# Designing a minibinder against S-adenosylmethionine decarboxylase proenzyme

How does a small protein grip a β-sheet whose surface mixes greasy side chains with histidines, threonines and acids? It must cover the nonpolar patches without stranding polar groups that would otherwise bond to water. That is the problem posed by this site on S-adenosylmethionine decarboxylase proenzyme from Moraxellaceae.

Target sequence: MKNSLSNKNSSNATATNPQSSSHDNPMTGKHILAEFWQCQCDPQLLTSSQPLLELLIEAVEQAGLTLVGHAVHEFEQHVTQACNNSNDSEVNSQRSSQGQTSGVTLTLLLAESHLCLHTWGEYQTVTMDVYVCNVANENSSKADALFNACLQLFKPSQHHVNSVSRQHNIPNNFQH

The 64-residue binder meets the sheet with its first helix and third strand.

Starting binder: NNFMEEIAMYLFRAILDYIEAREGRVAASIRKEYVFDEDDGKDYVLFIARDKDGNVVNTMELEL

Co-folded model of the target and the binder:
């Protein structure tokens, strides 16, 4: 586990707009769901799992969250039908593609939260979610920081975000 | 802790669903293996998903 370097980043980039629900009820969580469109990042971030994973792990540390596990999968372009055009096609610069690129799906399990993220190289699109829970620590601002770091990595020209509070305990107005 | 292992399993199943949807590879089983990594001195649990032919579909690690 590596986490010691996360201290500093913050302050100058983000325009924060904290959804700031954490001081409402410690039995709540914050869930940020987003779509990024027309991502203007290096295309490699949308198609190669290793550079993406490295940058996301750094973003987790800079947000003050602790990584405890991960899974990642890189989808390759399936051009099995194109395996015949063989040699001329060449260079496998590979993604061959004229728009037939693949993507990455990953999950970062964090000590009190998670990040799930899915990329679609052929559409320059990312879908993602960040969930934190506030039972042990106040983490809603860290979720905002991680989300904003993702915005800065992928540089979408358009995005949609939905941010919701999740309840761990039943509200008083439910029947029992 | 066991709660973190349950969360990890849940998230691992979600990523396996994405793999199935986009590649058609179906996980038929998931197994947990507990390992000690001598290089960093830490214990991990590995989740290993295999298809019906025994090939690995994906893995997830969780630091204990």
């Amino acid at each position: 586990m590596k986490n010691s370097l996360s201290n500093k980043n913050s302050s100058n980039a983000t325009a924060t707009n904290p959804q700031s629900s954490s001081h409402d009820n410690p039995m709540t969580g914050k869930h940020i769901l987003a779509e990024f469109w027309q991502c203007q990042c290096d295309p490699q971030l949308l198609t190669s799992s290793q550079p993406l994973l490295e940058l996301l792990i750094e973003a987790v540390e800079q947000a003050g969250l602790t990584l405890v596990g991960h899974a990642v999968h890189e989808f390759e372009q399936h051009v099995t039908q194109a395996c015949n055009n063989s040699n001329d096609s060449e260079v496998n610069s590979q993604r061959s593609s004229q728009g037939q690129t693949s993507g990455v799906t990953l999950t970062l399990l964090l000590a009190e939260s998670h990040l799930c993220l899915h990329t679609w190289g052929e559409y320059q699109t990312v879908t993602m979610d960040v969930y934190v829970c506030n039972v042990a620590n106040e983490n809603s601002s860290k979720a905002d920081a991680l989300f904003n770091a993702c915005l800065q990595l992928f540089k979408p020209s358009q995005h949609h975000v939905n941010s919701v509070s999740r309840q761990h305990n039943i509200p008083n107005n439910f029947q029992h | 802790n066991n709660f973190m292992e349950e969360i990890a399993m849940y998230l691992f199943r979600a990523i396996l669903d994405y793999i199935e949807a986009r590649e058609g590879r179906v996980a038929a089983s998931i197994r947990k293996e507990y390992v000690f990594d001598e290089d960093d001195g830490k214990d991990y649990v590995l989740f290993i998903a295999r298809d019906k032919d025994g090939n690995v579909v994906n893995t997830m690690e969780l630091e204990l």

All structures and effects here come from computer prediction, with nothing measured in a laboratory. Each mutant is made from, and compared with, the current lead, the best binder so far.

## I19→V

Q: Binder I19, on the helix, rests against target H73. What happens with valine, one carbon smaller?

A: The substitution is predicted to be strongly deleterious, and I19 stays. The mutant cannot be placed reliably on the target, so we can only infer that isoleucine's extra reach matters.

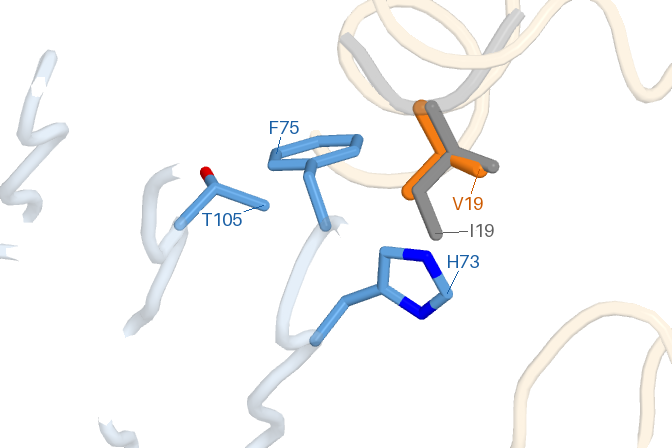
I19→V overlaid on the earlier pose, with the old side chain gray, the new one orange, and target H73, F75 and T105 blue. Here and below, any dashes link polar atoms that lie close in one sampled model; only those that persist from model to model count as bonds in the text.

## I7→Y

Q: Early in the binder's helix, I7 touches target L109. How does a tyrosine fare?

A: This mutant is predicted to bind far better and becomes the current lead. Y7 lies against target E112 and S113 and hydrogen-bonds to H114. A long ring with a hydroxyl tip probably suits this polar patch.

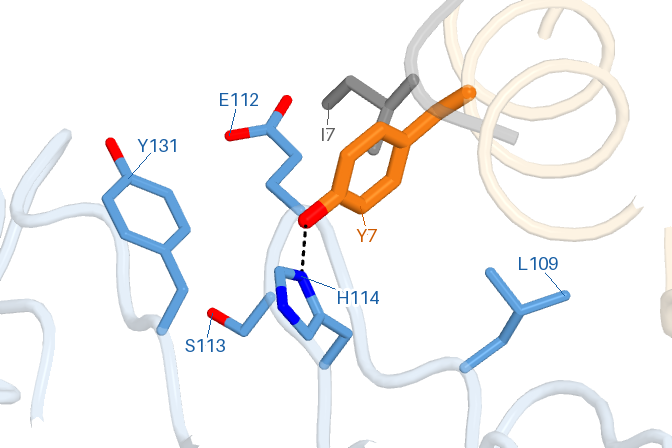
I7→Y with target L109, E112, S113 and H114.

## E61→D

Q: On the binder's strand, E61 touches target G69 and H70, with hydrogen bonds to H70's backbone and side chain. What if the acid is shortened?

A: Aspartate is predicted to be beneficial and is carried forward. D61 retains those bonds and adds one to the H70 backbone. The shorter chain may hold its carboxylate closer to the target strand.

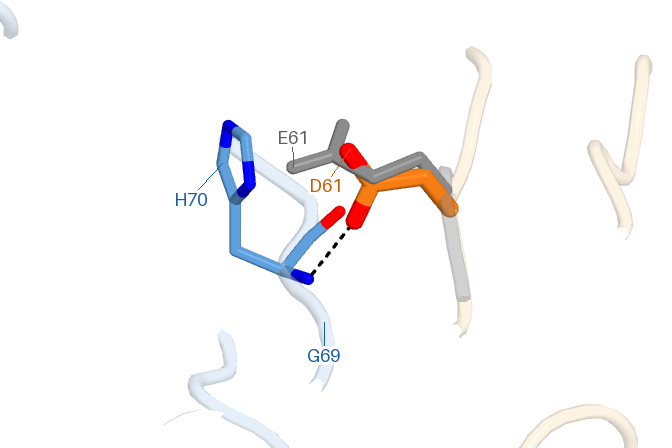
E61→D with target G69 and H70.

## D61→L

Q: Suppose binder D61, hydrogen-bonded to target H70, becomes leucine, similar in shape but nonpolar. What follows?

A: Predicted binding is worse, so D61 stays. L61 only grazes target V68, G69 and H70. The lost hydrogen bonds suggest that this position needs polar chemistry.

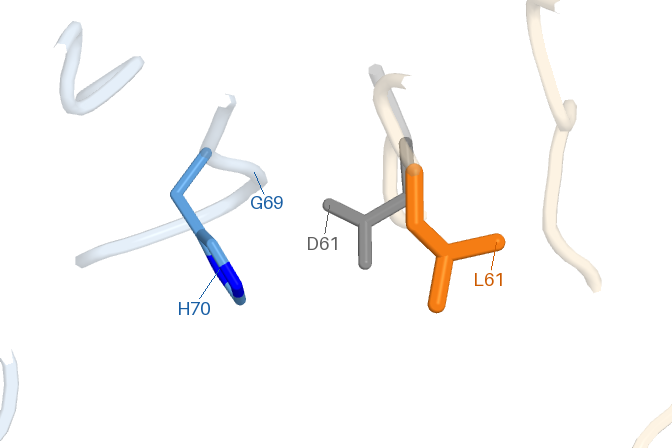
D61→L with target G69 and H70.

## A21→I and R22→F

Q: On the binder's helix, A21 has no lasting target contact, while R22 lies against target F75 and W120 and bonds to the backbones of S102 and T119. What do isoleucine and phenylalanine do here?

A: Together they are predicted to be strongly deleterious, and neither is kept. I21 finds no partner, and F22 touches both aromatic rings but cannot make the hydrogen bonds. That loss is a plausible cause, though neither substitution is tested alone.

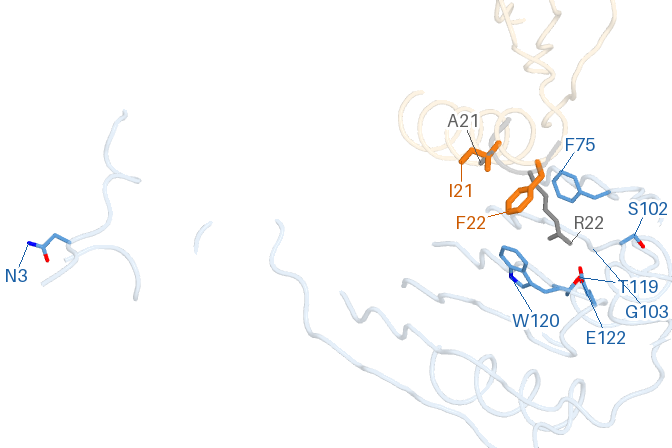
A21→I and R22→F with target F75, S102, T119 and W120.

## Y18→A

Q: Binder Y18 reaches from the helix to target H118. What does removing its ring do?

A: The change is predicted to be roughly neutral, and the current lead stands. A18 merely brushes target F75, T105 and H118. The ring seems to contribute little, or shifts in other contacts compensate.

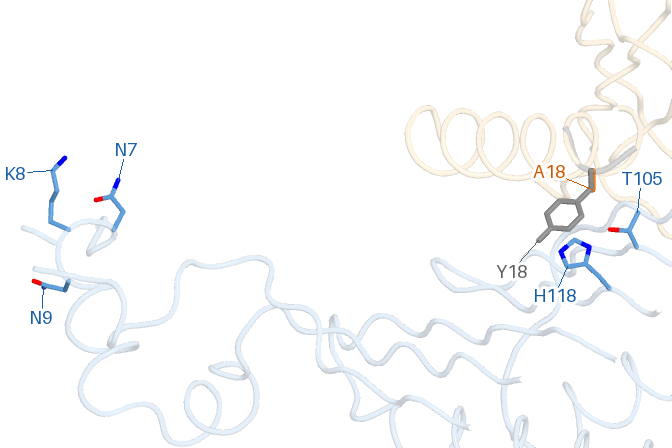
Y18→A with target T105 and H118.

## A8→E and I19→L

Q: In the binder's helix, A8 touches target L109, and I19 touches target H73 and F75. What if the first becomes an acid and the second its isomer?

A: The mutant is predicted to bind far worse and is dropped. No dependable bound structure emerges. A charge beside target L109 could be costly, as could altered branching at binder position 19, but the effects cannot be separated.

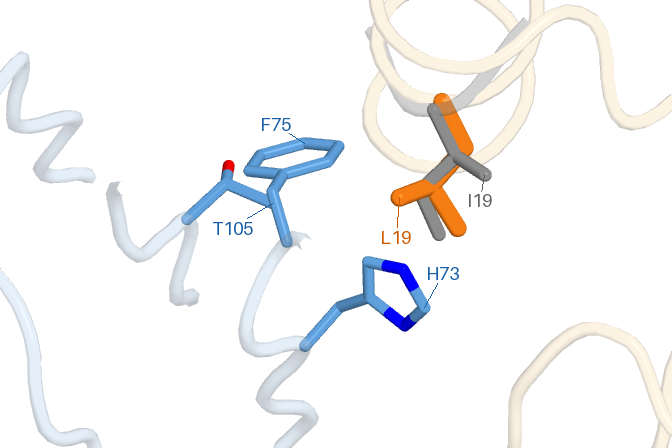
I19→L overlaid on the earlier pose, with target H73, F75 and T105.

## L62→I

Q: Binder L62, on the strand, spans target V68 and L109. Does moving its branch point matter?

A: Isoleucine is predicted to be deleterious, so leucine remains. I62 keeps target L109 but loses V68, and neighbouring binder D61 loses its added bond to the target H70 backbone. Branching nearer the main chain may disturb the strand's fit.

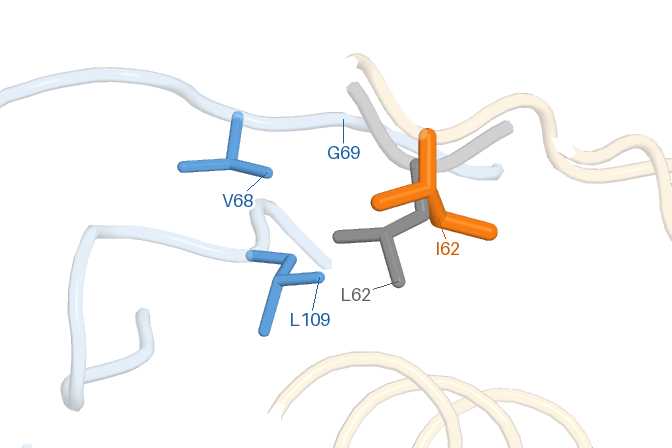
L62→I with target V68, G69 and L109.

## A21→T

Q: Binder A21 sits on the helix without a regular target partner. What does threonine bring?

A: The prediction is essentially neutral, and A21 is retained. T21 also makes no lasting contact, which probably explains the indifference.

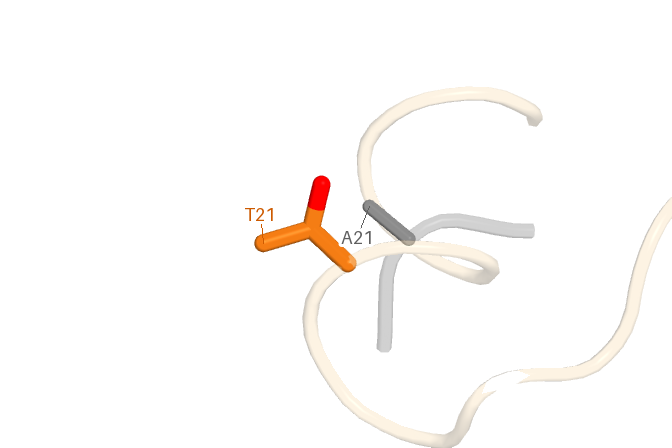
A21→T, with no target residue near enough to draw.

## A14→R and Y18→A

Q: On the binder's helix, A14 has no stable target contact, and Y18 touches target H118. What if one grows to arginine while the other shrinks to alanine?

A: The pair is predicted to be beneficial, and both enter the current lead. R14 lies against target C116 and forms a salt bridge with D129, while A18 hardly reaches the target. Since Y18→A alone is about neutral, the charge pairing likely supplies the gain, perhaps helped by the vacated space.

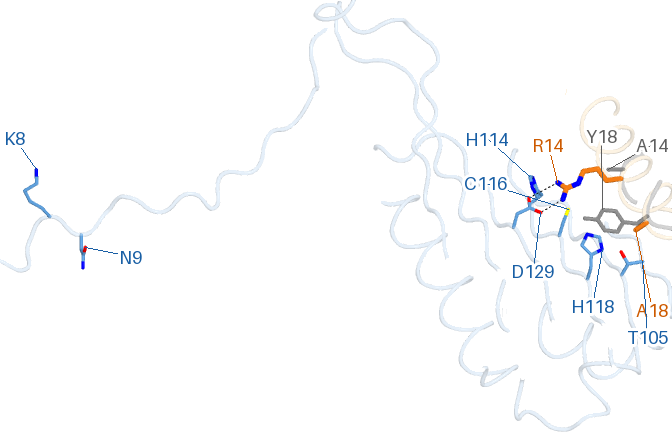
A14→R and Y18→A with target C116, H118 and D129.

## M60→L

Q: From the binder's strand, M60 covers target A71, T107 and L109. How does branched leucine compare?

A: It is predicted to bind about equally well, and M60 stays. L60 touches target H70, A71 and L109, so either hydrophobic side chain appears adequate.

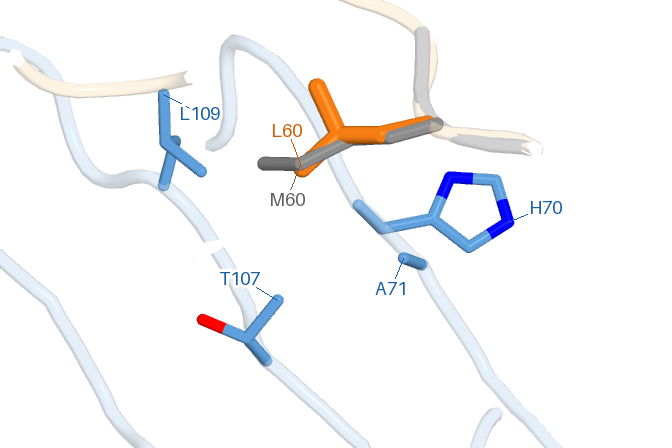
M60→L with target H70, A71, T107 and L109.

## R22→Y and E23→T

Q: Late in the helix, binder R22 contacts target F75 and W120 and bonds to the T119 backbone. Binder E23 contacts target F75 and bonds to H73. How do tyrosine and threonine fare?

A: Worse binding is predicted, and both are discarded. Y22 still meets target F75 and W120, and T23 meets F75, but the hydrogen bonds vanish. Packing alone seems a poor replacement, though either substitution could be responsible.

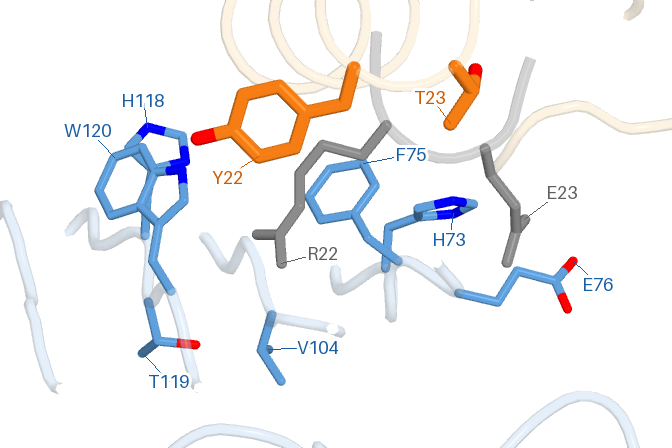
R22→Y and E23→T with target H73, F75, T119 and W120.

## A18→L

Q: Binder A18 skims target F75, T105 and H118. What happens when leucine extends from this point on the helix?

A: The substitution is predicted to be deleterious, so alanine stays. L18 gains contact with target H118, but binder L11 and M60 lose target L109. Tyrosine is tolerated here in designs lacking R14, so perhaps leucine's shape, or bulk beside that arginine, shifts the helix.

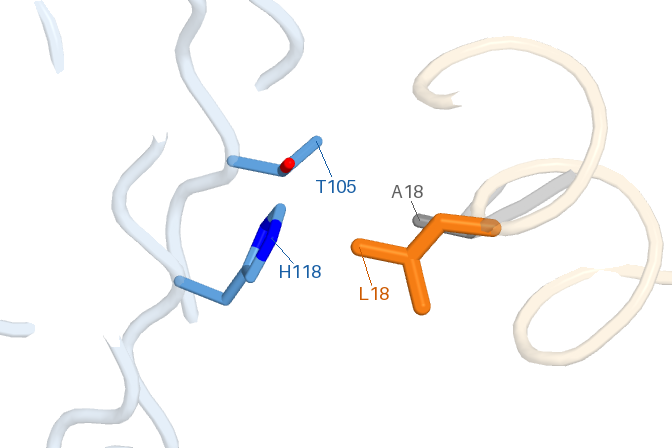
A18→L with target T105 and H118.

## I15→M

Q: Mid-helix, binder I15 nestles among target A71, V72, T105 and L106. What does flexible methionine change?

A: Very little: it is predicted to be neutral, and I15 is kept. M15 meets the same residues, suggesting that this patch accepts more than one nonpolar shape.

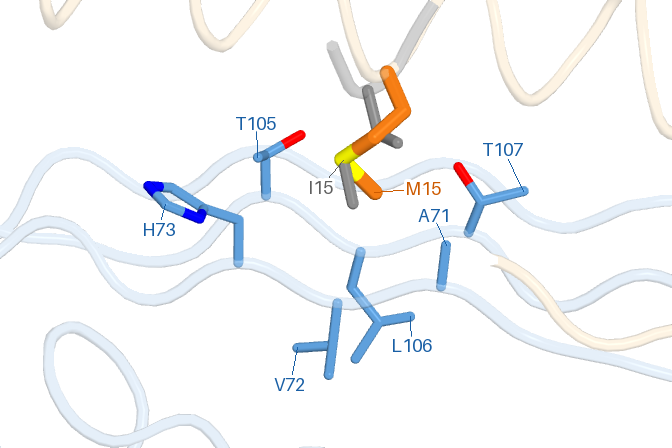
I15→M with target A71, V72, T105 and L106.

## E63→Q

Q: Binder E63, on the strand, touches target V68 and pairs with its backbone. What if its charge is removed?

A: Predicted binding is about the same, leaving the current lead in place. Q63 preserves both interactions, which presumably need no charge.

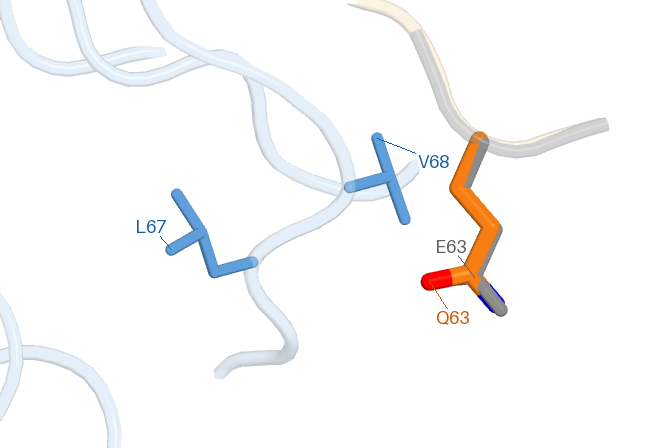
E63→Q with target L67 and V68.

## M4→L

Q: Near the start of the helix, binder M4 rests on target L109 and E112. How does leucine do?

A: The effect is predicted to be close to neutral, and M4 remains. L4 touches target A111 instead, apparently an even trade.

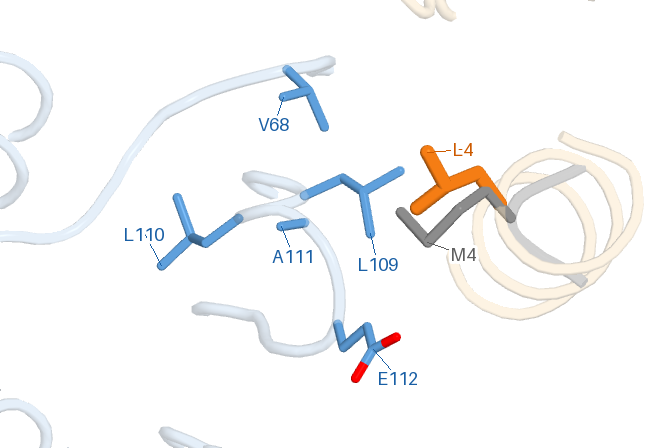
M4→L with target L109, A111 and E112.

## E63→D

Q: What if binder E63, paired with target V68, keeps its charge but loses a carbon?

A: This mutant is predicted to bind much as before and is not adopted. D63 keeps the contact and the backbone bond, so side-chain length seems unimportant here.

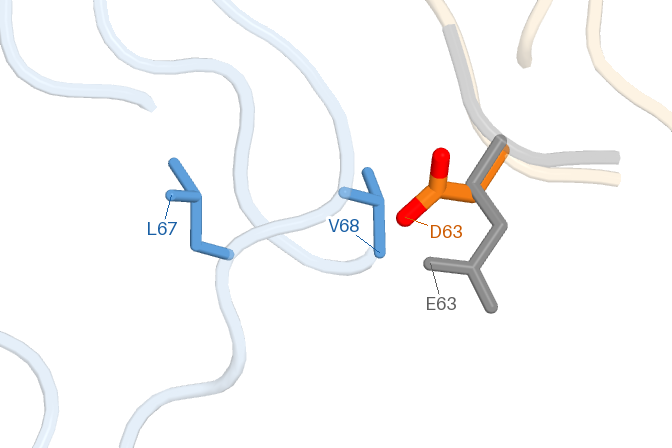
E63→D with target L67 and V68.

## What this target wants

The best design carries I7→Y, A14→R, Y18→A and E61→D, and is predicted to bind far better than the start.

Final binder: NNFMEEYAMYLFRRILDAIEAREGRVAASIRKEYVFDEDDGKDYVLFIARDKDGNVVNTMDLEL

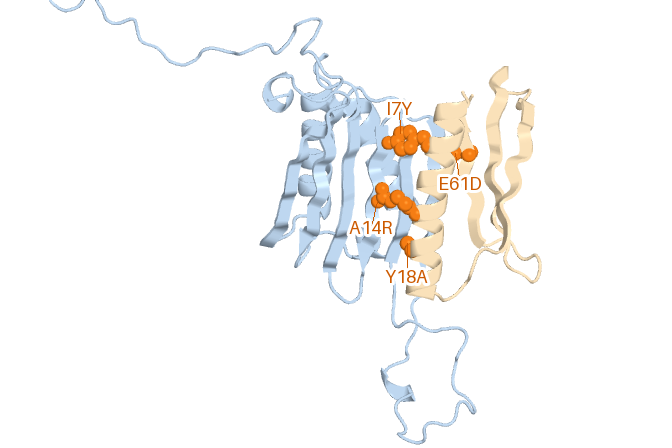
The final complex, with the target pale blue, the binder pale orange, and side chains that differ from the start as orange spheres.

Along the binder's helix, the predictions favor nonpolar packing from L11, I15 and I19, flanked by side chains that reach polar partners. These are tyrosine at 7 for target H114, arginine at 14 for target D129, and probably R22 and E23 for the target's T119 backbone and H73. Alongside R14, alanine is preferred to leucine at binder position 18.

On the binder's strand, they favor backbone pairing with target V68 and H70, a short acid at 61 and leucine at 62. Binder positions 4, 15 and 60 tolerate the similar hydrophobic residues tried, while 21 accepts threonine and 63 accepts glutamine or aspartate.

The predictions argue against valine at binder position 19, leucine at 61 and isoleucine at 62. Less certainly, since these substitutions come in pairs, they also discourage an acid at 8, leucine at 19, and giving up the hydrogen bonds at 22 and 23.